A phenylalanine on an exposed loop, with methionines nearby, marks the binding site on the target, a bacterial TfoX N-terminal domain-containing protein. The binder is a helical minibinder of 64 residues. All structures and binding outcomes here are computed, and none is measured.

Target sequence: MAAKTPKALDELTRTLLDRIEAHLPAGDLREAAMFGTHAVMVDEVMVIAVRKDHSLLVRVDADDDAALVARPEASRPDMGPRRSMGVGWIQVDAASLDDDGVLDFWVGQARRRFERHGPGTQPTA

Starting binder: QSVIEIIWEFVKKFFGGSDEEVASMFGGSEKQLRELAKEYRDDFEKFFKERGLEKEFEKFLKEQ

The predicted pose of the binder on its target:
């Protein structure tokens, strides 16, 4: 009776991905759908991702983590039951992202981490 | 290259972590990786289909 709806990228997610990519340096960006997210990849490593609830999953420099996670729009993400991500991983509330300055700030934190730890660099312990 | 090895290497690459860091986040046992793959089954089905391994992935999900 009811027709199946194809699993398609919703408009808000597409818009967020476009806004994110506009703030990243020109280069070899690739999108990947995995773990219930749509991620922007550089050199096959996730830099930032849009979750199904339109929040962002952001990789930040571990040295900056404590200050960043304390921000009102930020929280500690998980990837399902008992799968906490820990230091260096921040979820940014979807509602905060209507403000392009907030989006720019968080994309900037992802860029900062990537530039400091670029391809082939191991995270510090 | 087995399905479980492909999943493990992809998780490490995607999250940019060592064996220890990724095991801390997701568990490193075959059972835990199967549970992860089942939780994100639609995503992993697409992933393995793109690599020509859809049937191998289906078999992996049915194993103990």
């Amino acid at each position: 009776m009811a027709a199946k709806t194809p699993k398609a990228l919703d408009e808000l997610t597409r818009t967020l991905l476009d806004r994110i990519e506009a703030h990243l340096p020109a280069g070899d960006l690739r999108e990947a759908a995995m773990f219930g997210t749509h991620a922007v990849m550089v050199d096959e490593v996730m830099v930032i991702a849009v979750r199904k609830d339109h929040s962002l999953l952001v990789r930040v420099d571990a040295d900056d983590d404590a200050a960043l996670v304390a921000r009102p729009e930020a929280s500690r993400p998980d990837m399902g039951p008992r799968r906490s991500m820990g230091v260096g991983w921040i979820q940014v509330d979807a509602a905060s992202l209507d403000d392009d300055g907030v989006l720019d700030f968080w994309v900037g934190q992802a860029r900062r981490r990537f530039e400091r730890h670029g391809p082939g660099t191991q995270p510090t312990a | 290259q087995s399905v479980i090895e492909i999943i493990w290497e992809f998780v490490k690459k995607f999250f940019g972590g060592s064996d220890e860091e990724v095991a801390s986040m997701f568990g490193g046992s075959e059972k835990q990786l199967r549970e992860l793959a089942k939780e994100y089954r639609d995503d992993f089905e697409k992933f393995f289909k793109e690599r020509g391994l859809e049937k191998e992935f289906e078999k992996f999900l049915k194993e103990q």

Each substitution is made in the template, meaning the best binder design so far.

## Mutant 1: p.Gly17Met

Binder Gly17, in the loop after helix 1, makes no steady target contact. Does p.Gly17Met improve binding over the template?

Result: Yes, predicted binding improves, and this mutant becomes the template. Met17 rests against target Trp89, and binder Phe15 gains contact with target Met46. The flexible, nonpolar side chain probably covers aromatic surface that glycine cannot reach.

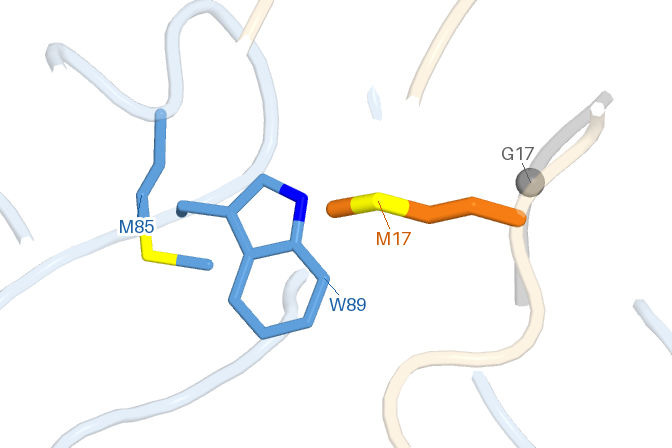
The p.Gly17Met site, with the old residue in gray, the new side chain in orange, and target Met85 and Trp89 in blue. Dashes in these pictures mark polar contacts in a single prediction; the text goes by what most predictions agree on, which may be fewer bonds.

## Mutant 2: p.Phe10Glu

In helix 1, binder Phe10 lies against target Met34 and Phe35. Can p.Phe10Glu out-bind the template?

Result: Yes, it is predicted to, and the substitution is carried forward. Glu10 touches only target Phe35, while binder Phe14 gains target Ala32. These contacts do not readily explain the improvement.

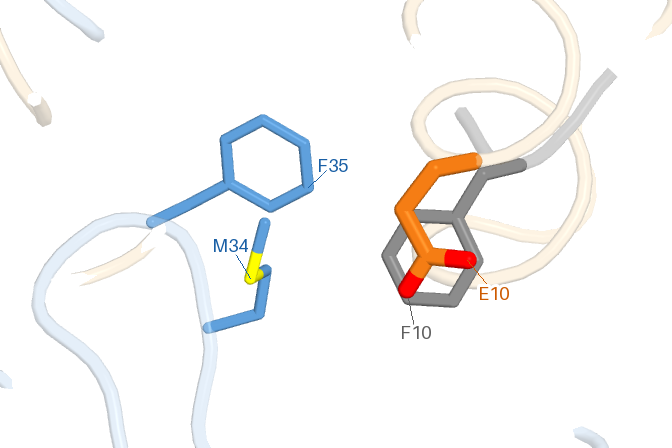
Substitution p.Phe10Glu beside target Met34 and Phe35.

## Mutant 3: p.Tyr40Asn

Binder Tyr40, in a loop, contacts target Phe35, Gly36 and Met79 and hydrogen-bonds to the Met79 backbone. Would p.Tyr40Asn tighten or loosen the grip?

Result: Loosen it greatly, in the model. Asn40 retains only target Phe35, and binder Phe26 also loses target Met79. Asparagine seems too short to replace either the ring or its hydrogen bond.

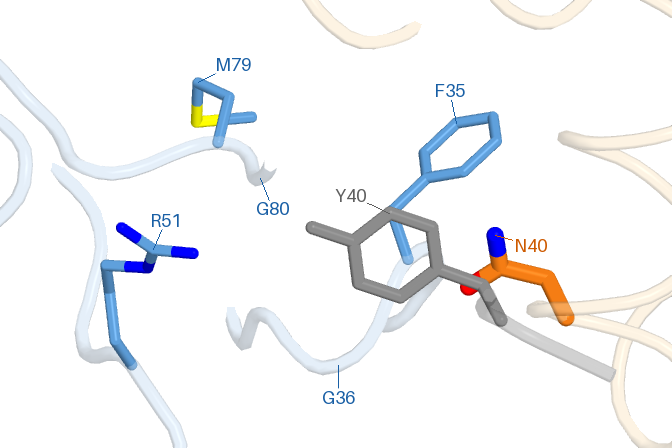
Substitution p.Tyr40Asn with target Phe35, Gly36 and Met79.

## Mutant 4: p.Phe26Arg

Binder Phe26, in helix 2, sits against target Met79, Arg83 and Met85. Does binding survive p.Phe26Arg intact?

Result: No, predicted binding weakens sharply. Arg26 only grazes target Arg83, the binder shifts, and its Leu36 loses target Phe35 and Arg83. A positive charge probably suits neither the methionines nor the neighboring arginine.

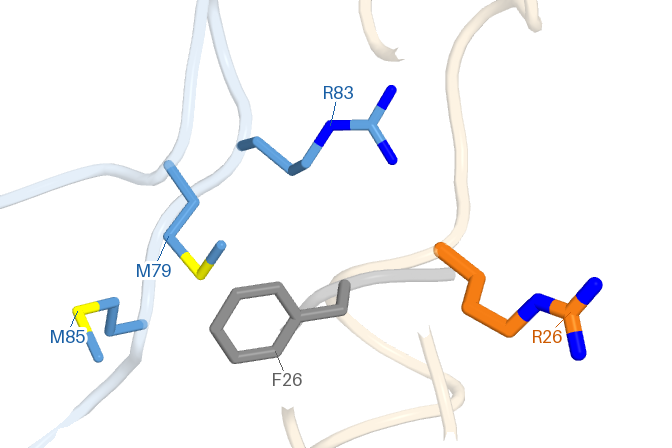
Substitution p.Phe26Arg among target Met79, Arg83 and Met85.

## Mutant 5: p.Phe14Trp

From helix 1, binder Phe14 nestles among target Ala32, Met34, Phe35, Ala39, Met41 and Met46. Is p.Phe14Trp a poorer binder than the template?

Result: Yes, it is predicted to be far poorer. Trp14 adds target Ala33 but loses Met41 and Met46, suggesting that the larger ring cannot settle into the same nonpolar hollow.

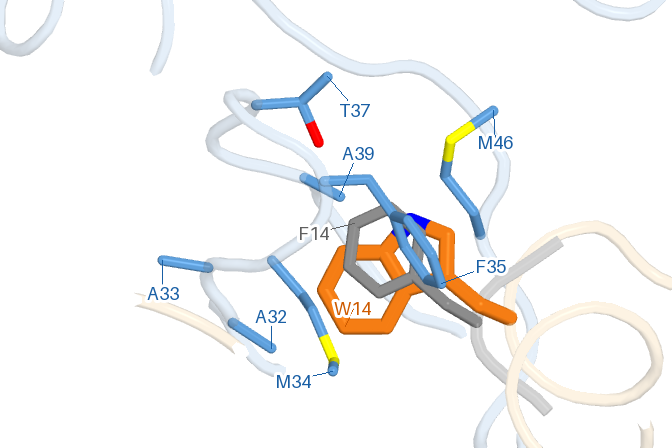
Substitution p.Phe14Trp with target Ala32, Ala33, Met34, Phe35, Ala39 and Met46.

## Mutant 6: p.Glu39Pro

Binder Glu39, in helix 3, brushes target Met79, Gly80, Pro81 and Arg83. Does p.Glu39Pro improve binding?

Result: No, computed binding declines steeply. Pro39 skims target Gly80 and Pro81, and binder Leu36 loses target Phe35 and Arg83. Proline lacks the backbone amide hydrogen that a helix uses, so it may distort the turn that positions Leu36.

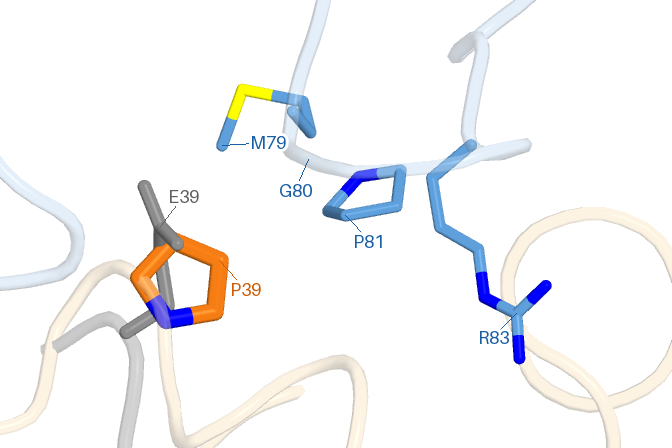
Substitution p.Glu39Pro near target Met79, Gly80, Pro81 and Arg83.

## Mutant 7: p.Phe14Glu

Binder Phe14 fills the hollow between target Phe35 and several alanines and methionines. Can p.Phe14Glu out-bind the template?

Result: No, it is predicted to fall far short, and no reliable bound arrangement emerges. Burying a carboxylate among nonpolar side chains likely costs it its water with little in return.

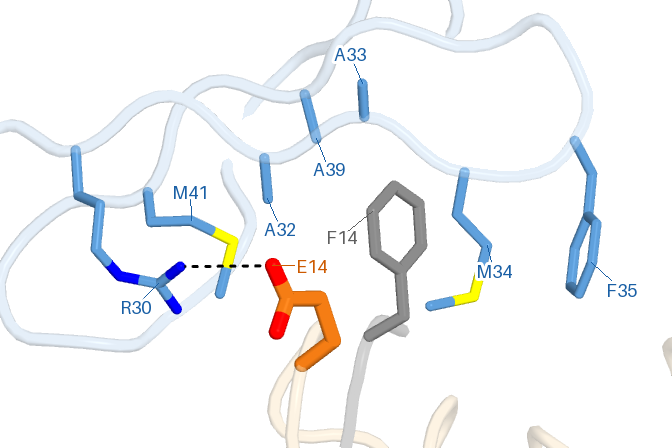
Substitution p.Phe14Glu with target Ala32, Met34, Phe35, Ala39 and Met41.

## Mutant 8: p.Phe15Pro

At the end of helix 1, binder Phe15 contacts target Phe35, Met46, Met85 and Trp89, and its backbone hydrogen-bonds to target Arg59. Would p.Phe15Pro tighten or loosen the grip?

Result: Loosen it severely, according to the model, which cannot place the binder with confidence. Proline removes the aromatic ring and may also disturb the helix.

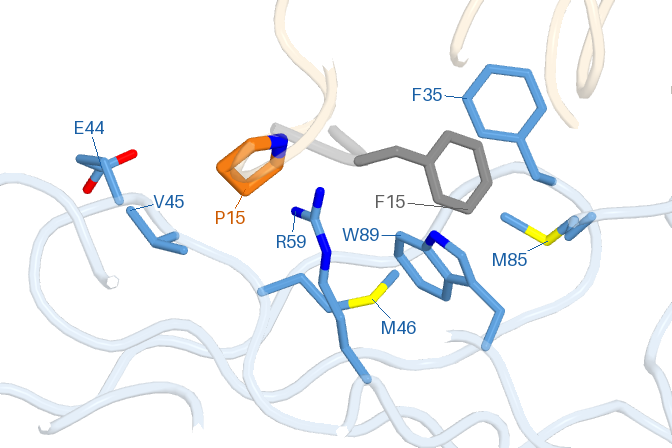
The p.Phe15Pro mutant laid onto the template's pose, near target Phe35, Met46, Arg59, Met85 and Trp89.

## Mutant 9: p.Gln32Leu

Binder Gln32, in helix 3, has only a glancing contact with target Arg83. Does binding survive p.Gln32Leu intact?

Result: No, predicted binding weakens. Leu32 just reaches target Arg82 and Arg83. Binder Glu35 gains a salt bridge to target Arg83, but binder Met25 and Phe26 lose target Trp89 and Met79, respectively. Leucine may be a poor match for this charged rim.

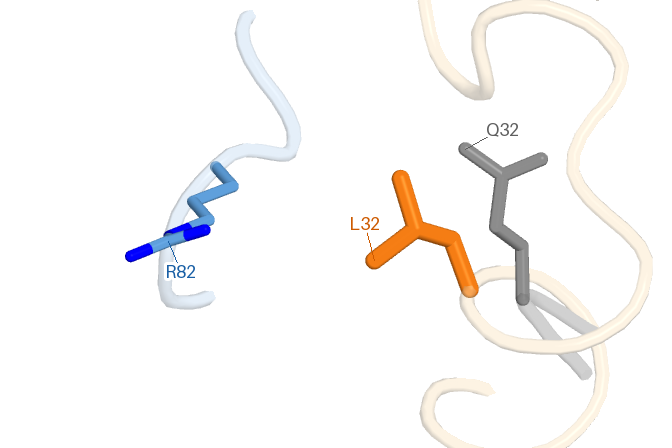
Substitution p.Gln32Leu beside target Arg82.

## Mutant 10: p.Phe15Ser

The ring of binder Phe15 spans target Phe35, Met46, Met85 and Trp89. Is p.Phe15Ser a poorer binder than the template?

Result: Yes, a much poorer one is predicted, with no dependable model of the complex. Small, polar serine presumably leaves this hydrophobic patch uncovered.

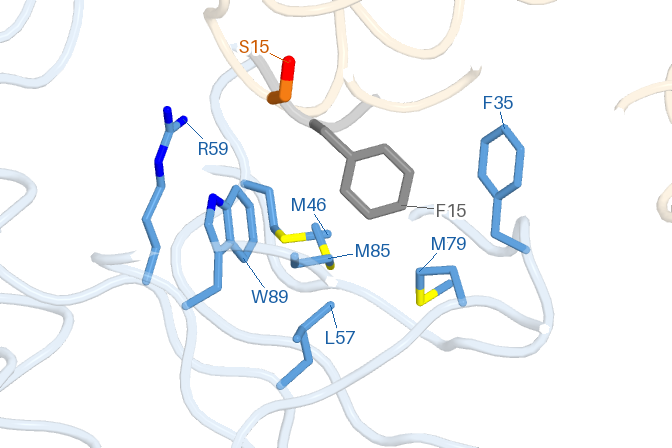
The p.Phe15Ser mutant laid onto the template's pose, near target Phe35, Met46, Met85 and Trp89.

## Mutant 11: p.Met25Phe

Binder Met25, in helix 2, leans on target Met85 and Trp89. Does p.Met25Phe improve binding?

Result: No, predicted binding declines greatly. Phe25 keeps target Met85 but trades Trp89 for Met79. Binder Phe26 loses target Met79 and Arg83, and binder Tyr40 loses its hydrogen bond. The rigid ring appears to displace neighbors that flexible methionine accommodates.

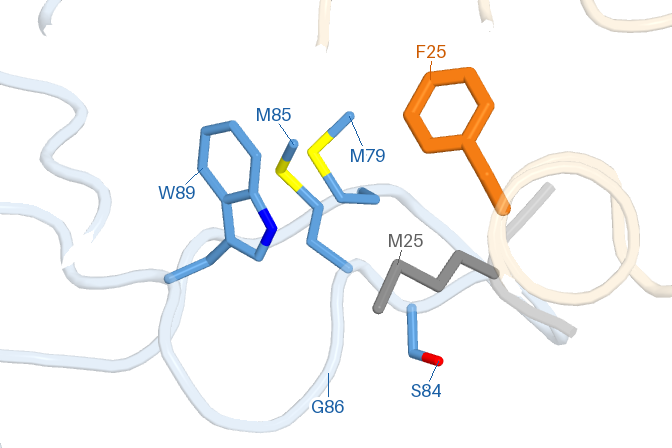
Substitution p.Met25Phe with target Met79, Met85 and Trp89.

## Mutant 12: p.Phe47Ile

In helix 4, binder Phe47 touches target Met34. Can p.Phe47Ile out-bind the template?

Result: No, the prediction is roughly a tie, so the template keeps Phe47. Ile47 still touches target Met34, although contacts rearrange elsewhere, notably around binder Met25. Nonpolar bulk may be enough here, without an aromatic ring.

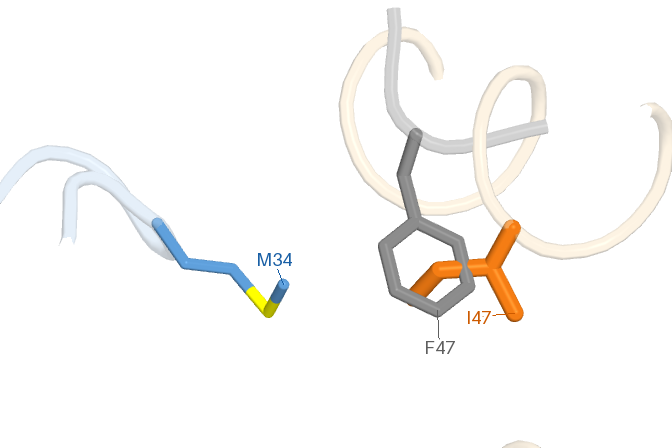
Substitution p.Phe47Ile beside target Met34.

## Mutant 13: p.Leu36Ser

Binder Leu36, in helix 3, presses against target Phe35 and Arg83. Would p.Leu36Ser tighten or loosen the grip?

Result: Loosen it by a wide margin, in a prediction that leaves the binder's placement uncertain. Serine probably opens a gap beside the ring of target Phe35.

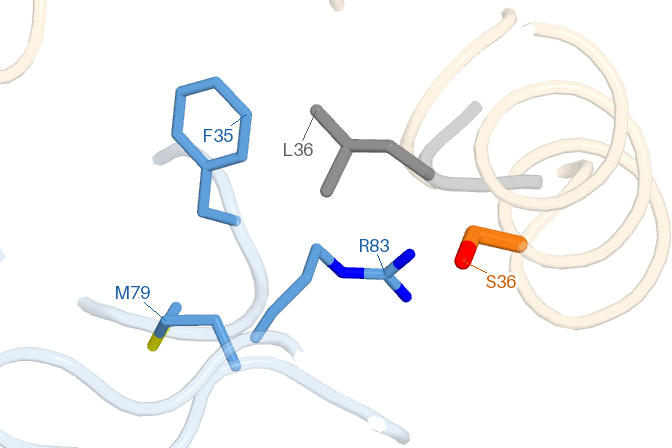
The p.Leu36Ser mutant laid onto the template's pose, near target Phe35, Met79 and Arg83.

## Mutant 14: p.Asp43Leu

Binder Asp43, in helix 4, touches target Met34 and hydrogen-bonds to the backbone of target Phe35 and Gly36. Does binding survive p.Asp43Leu intact?

Result: No, computed binding weakens drastically, and no trustworthy pose is found. Leucine's side chain cannot accept hydrogen bonds, so a polar anchor to the target loop is likely lost.

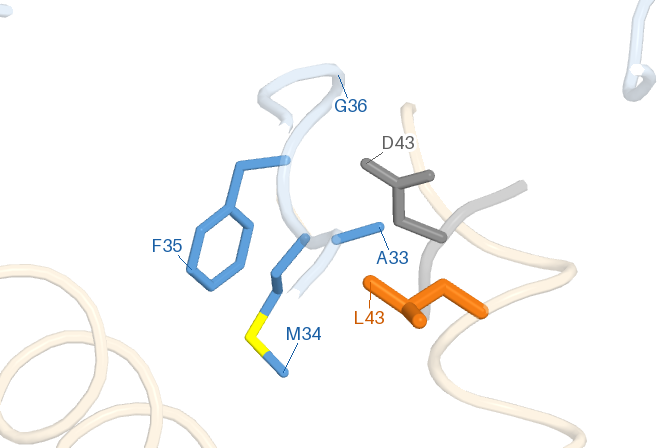
Substitution p.Asp43Leu with target Met34, Phe35 and Gly36.

## Mutant 15: p.Phe15Leu

Binder Phe15 meets two target rings, Phe35 and Trp89, along with Met46 and Met85. Is p.Phe15Leu a poorer binder than the template?

Result: Yes, far poorer in the model, with no convincing bound position. Since proline and serine also fare badly, the site seems to need phenylalanine's size and flat face as well as its hydrophobicity.

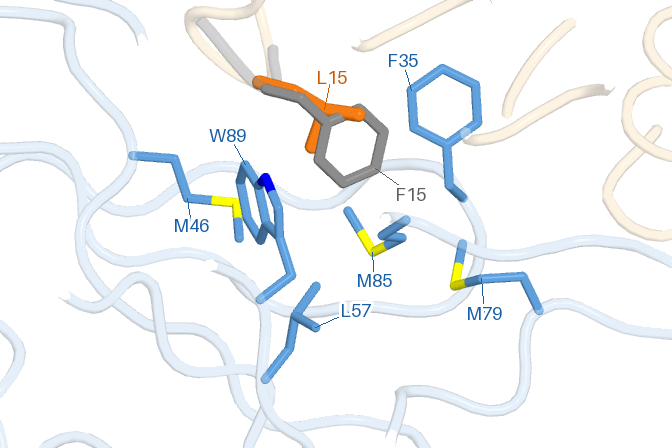
Substitution p.Phe15Leu among target Phe35, Met46, Met85 and Trp89.

## Mutant 16: p.Leu36Gln

Binder Leu36 offers a branched, nonpolar surface to target Phe35 and Arg83. Does p.Leu36Gln improve binding?

Result: No, predicted binding declines sharply, and the complex cannot be modelled reliably. Glutamine has bulk that serine lacks, so their shared polarity is a likely problem.

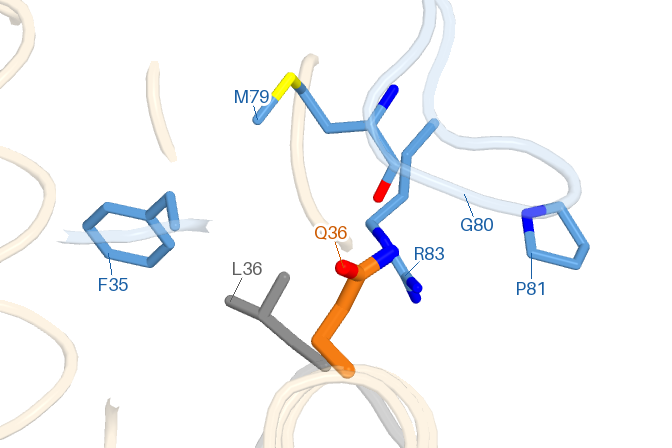
The p.Leu36Gln mutant laid onto the template's pose, near target Phe35, Met79 and Arg83.

## Mutant 17: p.Val11Ile

Binder Val11, in helix 1, contacts target Phe35. Can p.Val11Ile out-bind the template?

Result: Yes, the model says it can, and this mutant becomes the template. Ile11 stays on target Phe35, while binder Glu35 gains a salt bridge to target Arg82 and binder Phe26 loses target Arg83. The extra carbon may fit more snugly against the ring, though the distant changes could also matter.

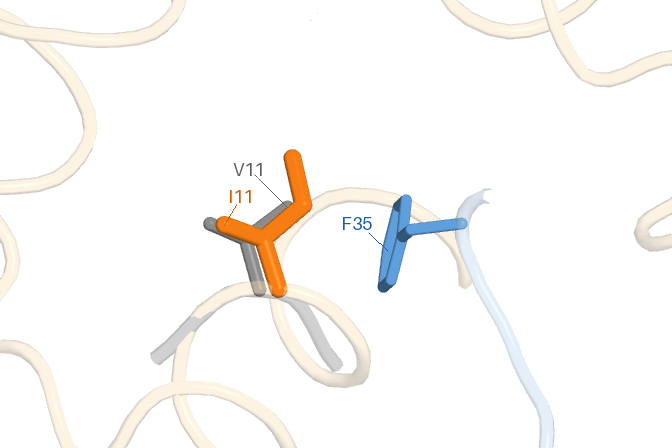
Substitution p.Val11Ile beside target Phe35.

## Mutant 18: p.Tyr40Asn

In the template carrying Ile11, binder Tyr40 still contacts target Phe35, Gly36 and Met79, with a hydrogen bond to the Met79 backbone. Would p.Tyr40Asn tighten or loosen this grip?

Result: Loosen it, again by a large predicted margin. Asn40 touches target Phe35 and hydrogen-bonds to the Gly36 backbone but loses Met79. The new bond apparently cannot make up for tyrosine's ring and reach.

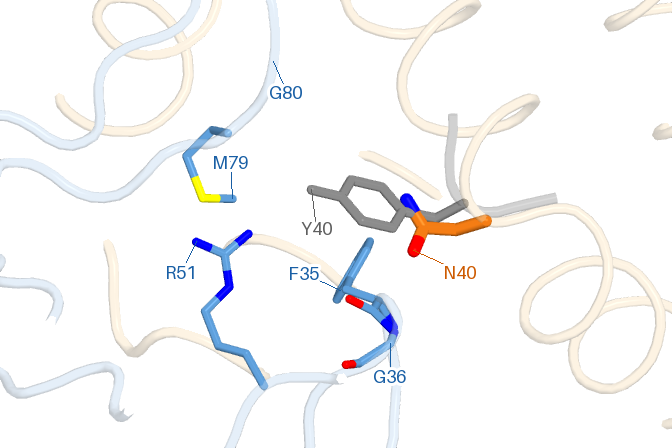
Substitution p.Tyr40Asn near target Phe35, Gly36 and Met79.

## What this target wants

The best design is mutant 17, which combines p.Phe10Glu, p.Val11Ile and p.Gly17Met and is predicted to bind far better than the starting binder.

Final binder: QSVIEIIWEEIKKFFGMSDEEVASMFGGSEKQLRELAKEYRDDFEKFFKERGLEKEFEKFLKEQ

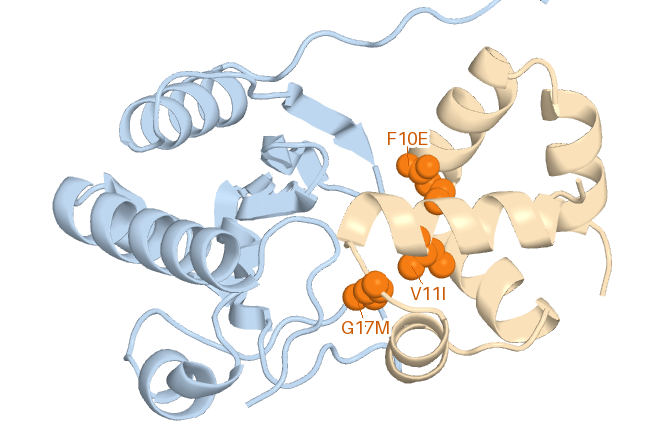
The whole final complex, with the target in pale blue, the binder in pale orange and the side chains that differ from the start as orange spheres.

The predictions favor a binder that surrounds target Phe35 with nonpolar surface, here supplied by binder Ile11, Phe14, Phe15, Leu36, Tyr40 and the untested Phe44. Fit matters as much as hydrophobicity: phenylalanine is preferred at binder positions 14, 15 and 26, leucine at 36, and isoleucine over valine at 11. Flexible methionines at 17 and 25 reach target Trp89. Binder Tyr40 and Asp43 add hydrogen bonds to the target backbone. There is more latitude at binder position 47, where isoleucine serves about as well as phenylalanine, and at 10, where glutamate is favored over it.

The predictions disfavor glutamate at binder position 14, arginine at 26, polar side chains at 36, smaller ones at 15 or 40, and bulkier rings at 14 or 25. They also argue against proline at helical position 39, and against leucine either on the charged rim at 32 or in place of the hydrogen-bonding Asp43.